The target was an MGMT family protein from a Thermoproteota archaeon.

Target sequence: MYVKLARHPREKFWSALLLISAIPRGRVTTYGELARALGTSPRAAGNYASRNPFPLIVPCHRVIRSDMRIGGYSYGPIVKASILMAEGIHVEFDTGKVDPSKVVRAEDLMRLRRVLGVVGYE

Starting antibody Fv, with VH and VL each numbered sequentially: VH: EVQLVESGPALVKPTQTLTLTCSFSGFSPDDPVLIISWIRQPPGKALEWLALILDILGFRYITYSSSLKTRLTISKDTSKSQVVLTMTNMDPVDTATYYCARVKVGKSDEDRAMDLWGRGTLVTVSS VL: QPVLTQPPSASGTPGQRVTISCSGSSSNLGKLYVSWYQQVPGTAPKLLIYGDNKRASGVPDRFSGSKSATSASLAISGLQSEDEADYYCAATGRYTLNYVVFGGGTKLTVL

Folding the sequences together gives this model.
Amino acid sequence: MYVKLARHPREKFWSALLLISAIPRGRVTTYGELARALGTSPRAAGNYASRNPFPLIVPCHRVIRSDMRIGGYSYGPIVKASILMAEGIHVEFDTGKVDPSKVVRAEDLMRLRRVLGVVGYE
Amino acid sequence: EVQLVESGPALVKPTQTLTLTCSFSGFSPDDPVLIISWIRQPPGKALEWLALILDILGFRYITYSSSLKTRLTISKDTSKSQVVLTMTNMDPVDTATYYCARVKVGKSDEDRAMDLWGRGTLVTVSS
Amino acid sequence: QPVLTQPPSASGTPGQRVTISCSGSSSNLGKLYVSWYQQVPGTAPKLLIYGDNKRASGVPDRFSGSKSATSASLAISGLQSEDEADYYCAATGRYTLNYVVFGGGTKLTVL
Repeated sequence: MYVKLARHPREKFWSALLLISAIPRGRVTTYGELARALGTSPRAAGNYASRNPFPLIVPCHRVIRSDMRIGGYSYGPIVKASILMAEGIHVEFDTGKVDPSKVVRAEDLMRLRRVLGVVGYE
Repeated sequence: EVQLVESGPALVKPTQTLTLTCSFSGFSPDDPVLIISWIRQPPGKALEWLALILDILGFRYITYSSSLKTRLTISKDTSKSQVVLTMTNMDPVDTATYYCARVKVGKSDEDRAMDLWGRGTLVTVSS
Repeated sequence: QPVLTQPPSASGTPGQRVTISCSGSSSNLGKLYVSWYQQVPGTAPKLLIYGDNKRASGVPDRFSGSKSATSASLAISGLQSEDEADYYCAATGRYTLNYVVFGGGTKLTVL
């Protein structure tokens, strides 16, 4: 058998990094929206974001939980909140929540990725 | 060994601008997060927080005490292990010992504290 | 900014347990993280407690912290003469470092 058909988590991993790179400064998406764009589960999308080897270049800090809480980050939630606030996104001091109007939906994220095509344009 | 040292003038005249430097050393290269806070203490009085800078690989978050924000500027030289605080229009009531402190943060939301302080530098504002 | 209120002084005798309180200007202390600092006269502050109740490295277990929705407490058991110092509570937001507030301080005298 010359050809092996394999499901490639690595292909979705790189697709996740490319979609994350399309999130504009001052905006966020959720793991749920990222998962919809990838055709996978929110848990798998979270795993791809957490394995990002290029923090701050590929802006995984712009991916938050579906309940609008910022969630975890490679350098902890305080650093994540601080970066988001430096980008103009208010983070509630007690709940860690972000305004839902800052969320880029999966459909818009895919459109932005197609148009922009490049990591770290911001 | 991790150390913080404040430096600056011991005496400043009213209306002058104070410039203080926090020099730091011994920080791990494996931890790219730097958070420095400035605090002052007038003789015999309570601690007062002034300003904070977070730096991670060139990204910066800065915040100031609301009552003093128009007089304060905090910065970091990208090429030096130093954080600089300036305070404009000094007045005798600004006489205090000025401290810099490292804010340690971890992966848990409760892991934050000023766990390392410089020894402080006394600044007297007098004609 | 919230105001943190501490008693200006406290006292105890060697071996005694003493507590130092820290109360917020509103009932919102539960939405903040509290830390405690010791300052021996003529020296810089030293971290004792962070995250409401966690001891910093090298701090003896006779120091403990607790917090409710309206107040925080530092307890010192087995009081020793070297515990004579000023003690400060401080608070910050649970998810942000957008401010830090110190209490007015408590002078602990060991009789």

All structures and binding effects described here were computational predictions, not measurements.

## VH F59S

VH F59, in CDR-H2, rested against target L56 in the starting design, which served as the first incumbent. With serine there, predicted binding deteriorated sharply. The mutant could not be placed on the target with confidence. A small polar side chain probably could not replace the hydrophobic cover that the ring gave the leucine.

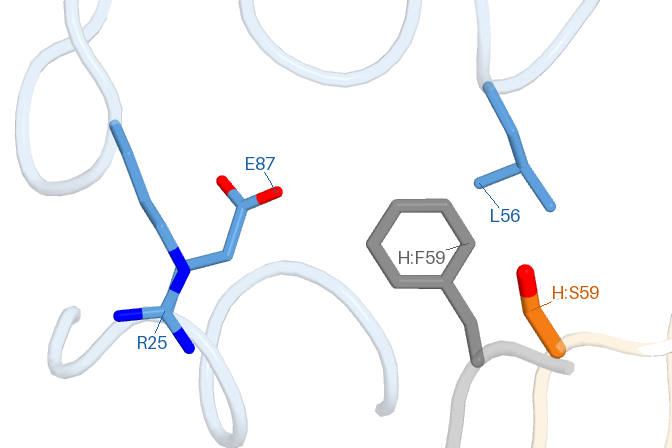
Close-up of VH F59S, with the old side chain in gray, the new one in orange, and target R25, L56 and E87 in blue. These views use one predicted model apiece and draw its polar contacts as dashes; the description keeps to bonds found in a majority of the models.

## VH P32Y

This mutation put tyrosine in place of a CDR-H1 proline that lay against target Y75. The predicted outcome, relative to the incumbent, was a large loss. No reliable binding mode emerged. Tyrosine may have been too bulky for the spot, or the loop may have depended on proline's rigid backbone.

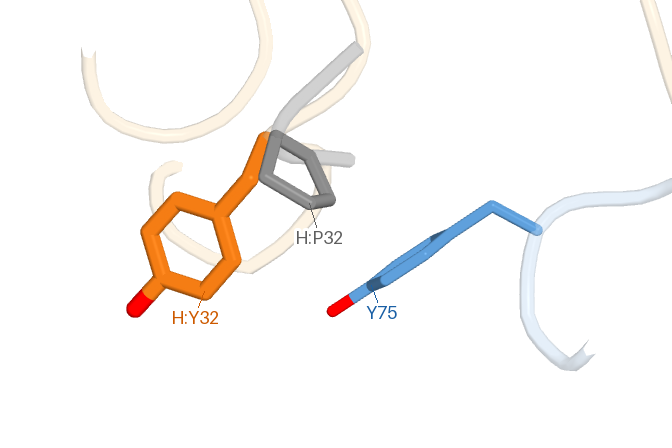
Close-up of VH P32Y beside target Y75.

## VL T96L

VL T96, in CDR-L3, touched target M85 and F93. Changing it to leucine was predicted to hurt binding badly, and left no trustworthy model of the complex. Although both target partners are hydrophobic, the space beside them may suit a compact, β-branched side chain better than a longer one.

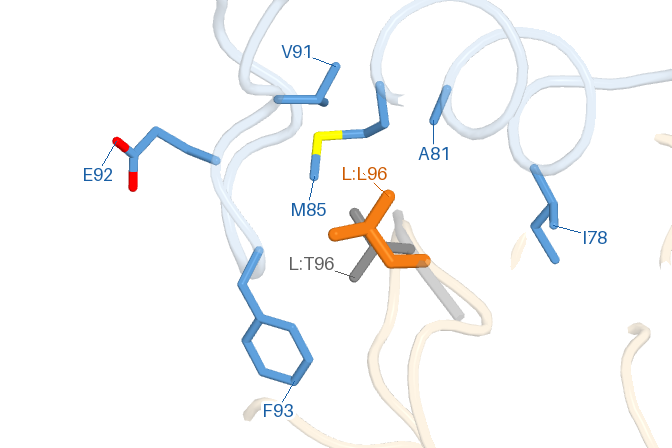
Close-up of VL T96L among target residues including I78, M85 and F93.

## VL Y95R

VL Y95, also in CDR-L3, lay against target I70 and the loop from F93 to G96, and formed a backbone-to-backbone hydrogen bond with target F93. With arginine there, the Fv was expected to bind far less tightly than the incumbent. Its position on the target became uncertain. A flexible, charged chain was probably a poor substitute for a broad aromatic face.

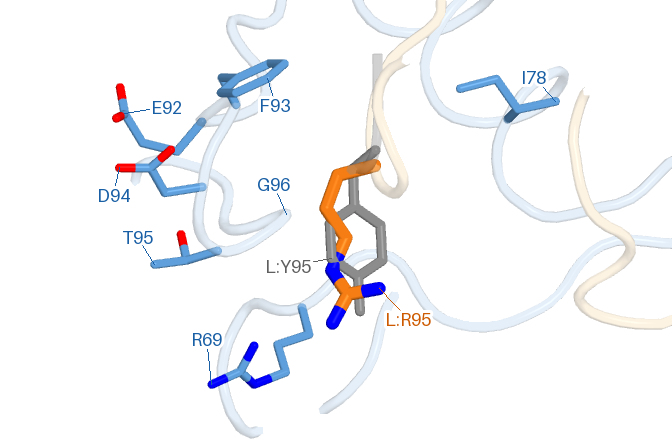
Close-up of VL Y95R with target R69, I78 and the stretch from E92 to G96.

## VH Y61H

Histidine replaced VH Y61, a CDR-H2 residue that met the target helix at S82 and M85. Modelled binding fell far below that of the incumbent. There was no dependable complex to inspect, but the smaller, more polar ring may have covered this part of the helix poorly.

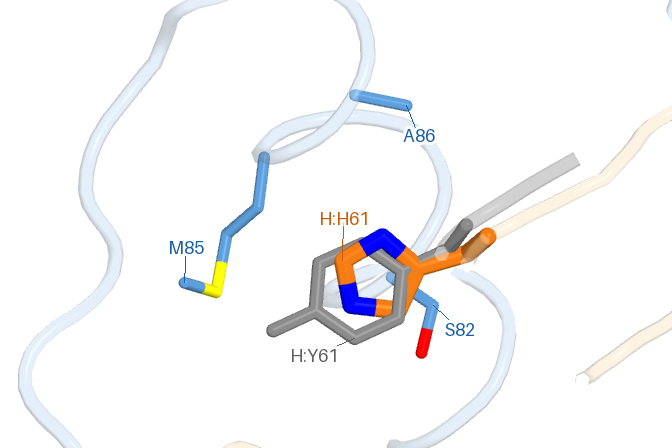
Close-up of VH Y61H with target S82, M85 and A86.

## VH G106H

VH G106, in CDR-H3, only grazed target Y75, G76 and P77. The computed result of introducing histidine was a wash, and the incumbent stayed. The histidine found no consistent partner, although VH E110 came to rest on target P77. The added side chain apparently contributed little to the interface.

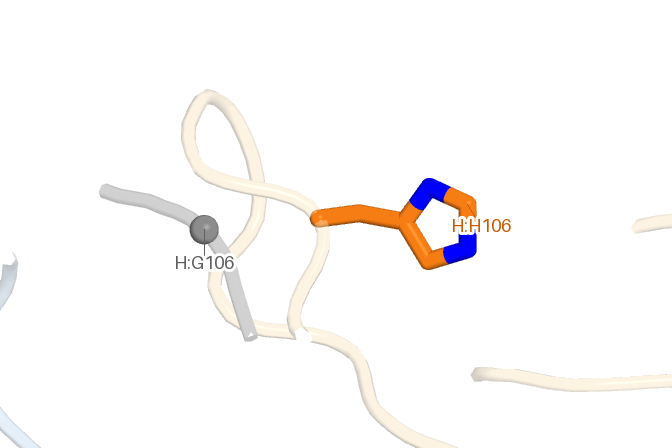
Close-up of VH G106H, with no target residue near enough to be drawn.

## VH L54I

VH L54, in CDR-H2, contacted V79 and S82 on the target helix. Swapping it for isoleucine was predicted to harm binding severely, and no convincing bound arrangement was found. The two residues are isomers, so shape was the likely cause: branching closer to the backbone may have disturbed the loop or its fit to the helix.

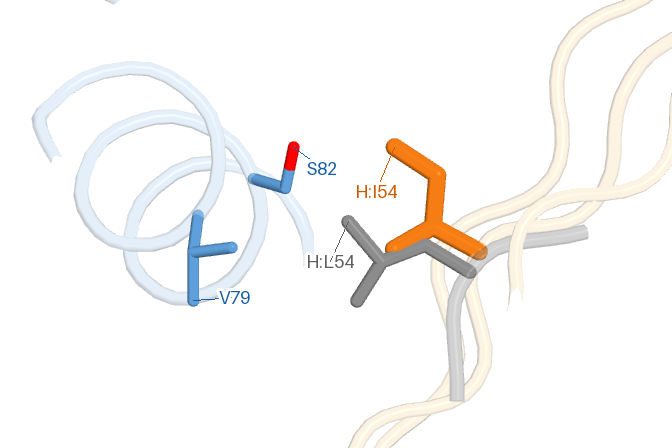
Close-up of VH L54I with target V79 and S82.

## VH I56F

VH I56, in CDR-H2, sat in a hydrophobic patch formed by target L56, Y75, V79 and I83. With phenylalanine there, the Fv was expected to bind far more tightly, and this mutant became the incumbent.

The ring kept those partners and also reached target P55 and Y73. Nearby, VH L57 traded target L56 for P55, and VH F59 picked up target S82. The patch seemed to have room that isoleucine had left unfilled, and its aliphatic and aromatic residues would suit a larger nonpolar ring.

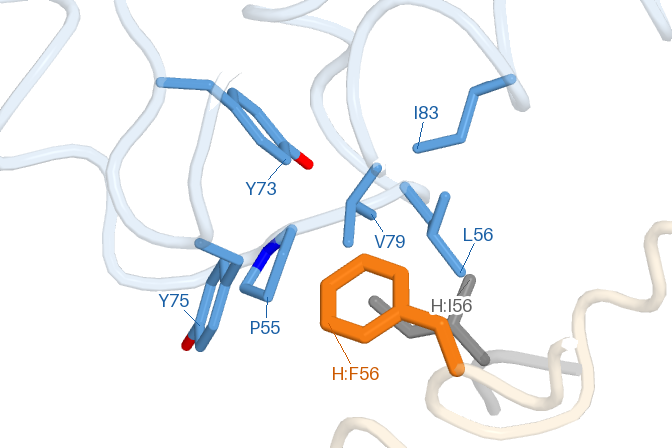
Close-up of VH I56F with target P55, L56, Y73, Y75, V79 and I83.

## VH Y61G

On the incumbent carrying VH I56F, this mutation removed the tyrosine side chain that lay on target S82 and M85. Predicted binding deteriorated, and the mutation was dropped. Glycine made no lasting contact with the target. Together with the histidine mutant, this suggested that the position needed a large ring to cover the helix. The two losses came from different backgrounds, so they did not show that glycine was preferable to histidine.

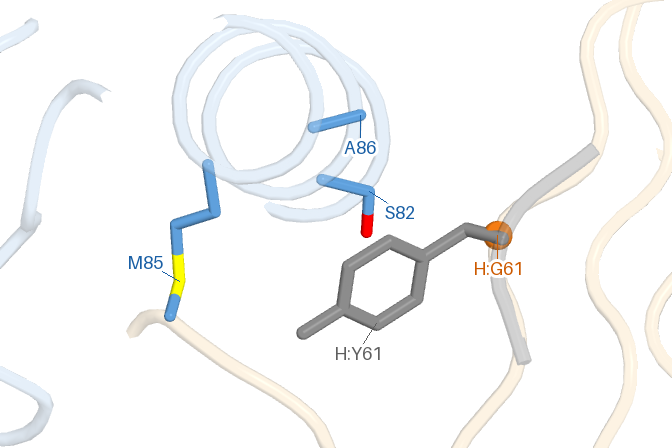
Close-up of VH Y61G with target S82, M85 and A86.

## VH E110P

VH E110, in CDR-H3, had no stable target contact in the incumbent. The predicted outcome of replacing it with proline was a gain, and the mutation was carried forward alongside VH I56F.

The proline settled against target P77 and I78, and VH V105 regained a contact with target I78 that it had made in the starting design. The salt bridge between VL K31 and target D94 was absent from this model. A compact nonpolar ring probably suited this hydrophobic end of the helix better than a carboxylate, and it may also have stiffened CDR-H3.

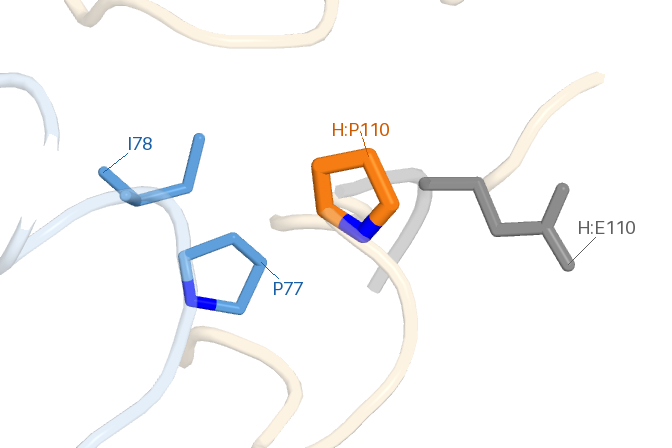
Close-up of VH E110P with target P77 and I78, the old binder superimposed on the new pose.

## VL Y95L

In the incumbent, VL Y95 touched target P77 as well as I70 and the loop from F93 to G96. Leucine at this position was predicted to hurt binding greatly and was not kept. It retained the contact with target P77 and the backbone hydrogen bond to target F93, but lost the rest of the packing. Since arginine had also fared badly, neither hydrophobicity nor length seemed sufficient without tyrosine's broad, flat side chain.

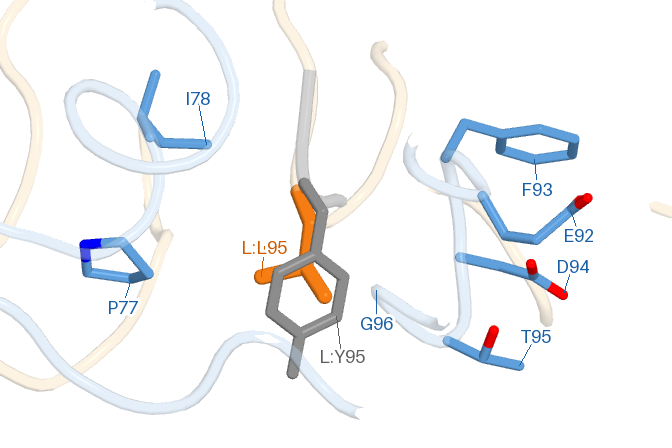
Close-up of VL Y95L with target P77, I78 and the stretch from E92 to G96.

## VL G93P

VL G93, in CDR-L3, made only glancing contact with target F93. With proline there, the Fv was expected to bind more tightly, and the mutant became the new incumbent.

The proline packed against target F93, while VL Y99 lost its contact with that residue. Proline probably offered the aromatic ring a better nonpolar surface. Replacing a flexible glycine may also have steadied the adjoining CDR-L3 backbone, which was hydrogen-bonded to the target.

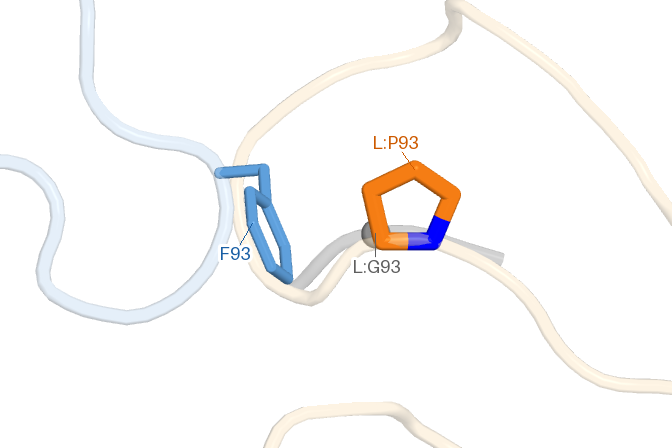
Close-up of VL G93P beside target F93.

## VH S108D

Aspartate replaced VH S108, a CDR-H3 residue that just brushed target P77. Predicted binding held steady against the incumbent, which remained in place. The aspartate likewise only skimmed target P77, while VH L54 regained contact with target V79. The position seemed too peripheral for an added negative charge to matter.

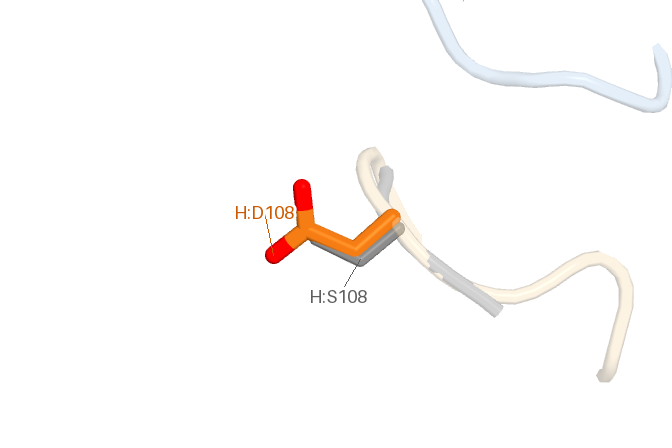
Close-up of VH S108D, with no target residue close enough to show.

## VL R94N

VL R94, in CDR-L3, shared a backbone hydrogen bond with target F93 and leaned on target D94. Compared with the incumbent, the computed outcome for asparagine was a loss, so arginine stayed.

The asparagine preserved both interactions and added a hydrogen bond to the backbone of target D94, so the contacts did not explain the result. Removing a positive charge next to that acidic residue was one possible cause.

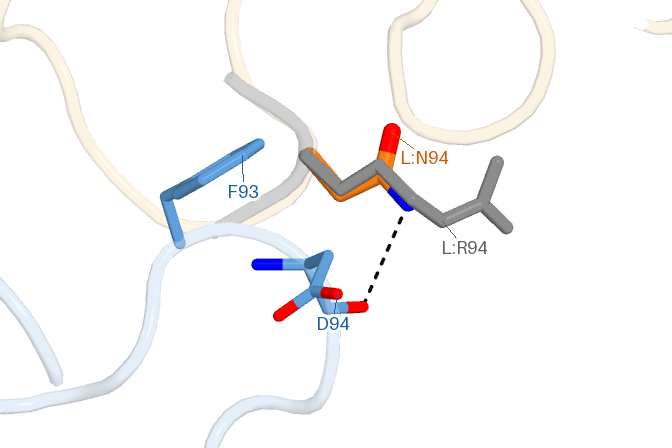
Close-up of VL R94N with target F93 and D94.

## VH S108T

VH S108, still at the fringe of target P77, was changed to threonine. This was predicted to leave binding essentially unchanged, and the incumbent was retained. Threonine made the same marginal contact. As with aspartate, the side chain probably lay too far from the target to have much influence.

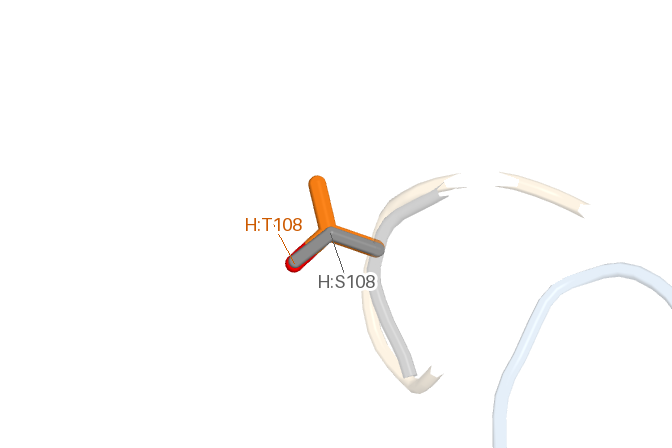
Close-up of VH S108T, with no target residue within drawing distance.

## VH R112W

VH R112, in CDR-H3, rested on target I78. With tryptophan there, the Fv was expected to bind about as tightly as the incumbent, and the mutation was not adopted. Tryptophan also contacted target I78, but VH P110 no longer did. The larger ring may simply have exchanged one contact with that isoleucine for another.

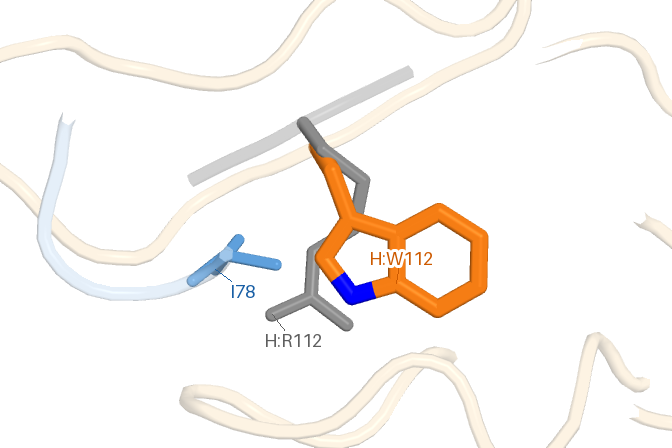
Close-up of VH R112W beside target I78.

## The resulting design

The best design carried VH I56F, VH E110P and VL G93P, and was predicted to bind far better than the starting Fv. Its interface was modelled with confidence and again included the salt bridge between VL K31 and target D94.

Final sequence: VH: EVQLVESGPALVKPTQTLTLTCSFSGFSPDDPVLIISWIRQPPGKALEWLALILDFLGFRYITYSSSLKTRLTISKDTSKSQVVLTMTNMDPVDTATYYCARVKVGKSDPDRAMDLWGRGTLVTVSS VL: QPVLTQPPSASGTPGQRVTISCSGSSSNLGKLYVSWYQQVPGTAPKLLIYGDNKRASGVPDRFSGSKSATSASLAISGLQSEDEADYYCAATPRYTLNYVVFGGGTKLTVL

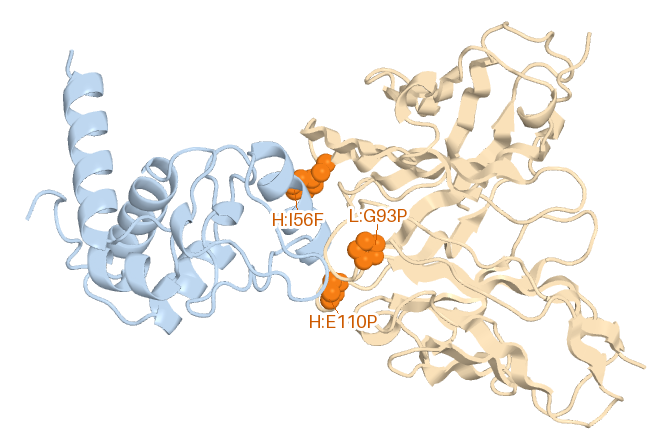
The whole final complex, with the target in pale blue, the binder in pale orange, and side chains that differ from the start as orange spheres.

## What this target wants from a binder

The predictions favored well-fitted nonpolar rings against the target helix from P77 to A86 and its neighboring loops. In CDR-H2, that meant phenylalanine at VH 56 for the patch around target L56, Y75 and V79, supported by the aromatic side chains of VH F59 and Y61. In CDR-L3, they favored tyrosine at VL 95 across the target loop from F93 to G96, flanked by arginine at VL 94 and a compact threonine at VL 96, with backbone hydrogen bonds to target F93. Proline was preferred at VH 32 against target Y75, at VH 110 against target P77 and I78, and at VL 93 against target F93.

The predictions disfavored replacing the interface aromatics with smaller or charged residues, enlarging VH P32 or VL T96, and changing the branching of VH L54. The mutations tried at VH 106, 108 and 112 made little difference. An extra hydrogen bond did not guarantee better predicted binding, and every gain came with a ring that added packing against hydrophobic target residues.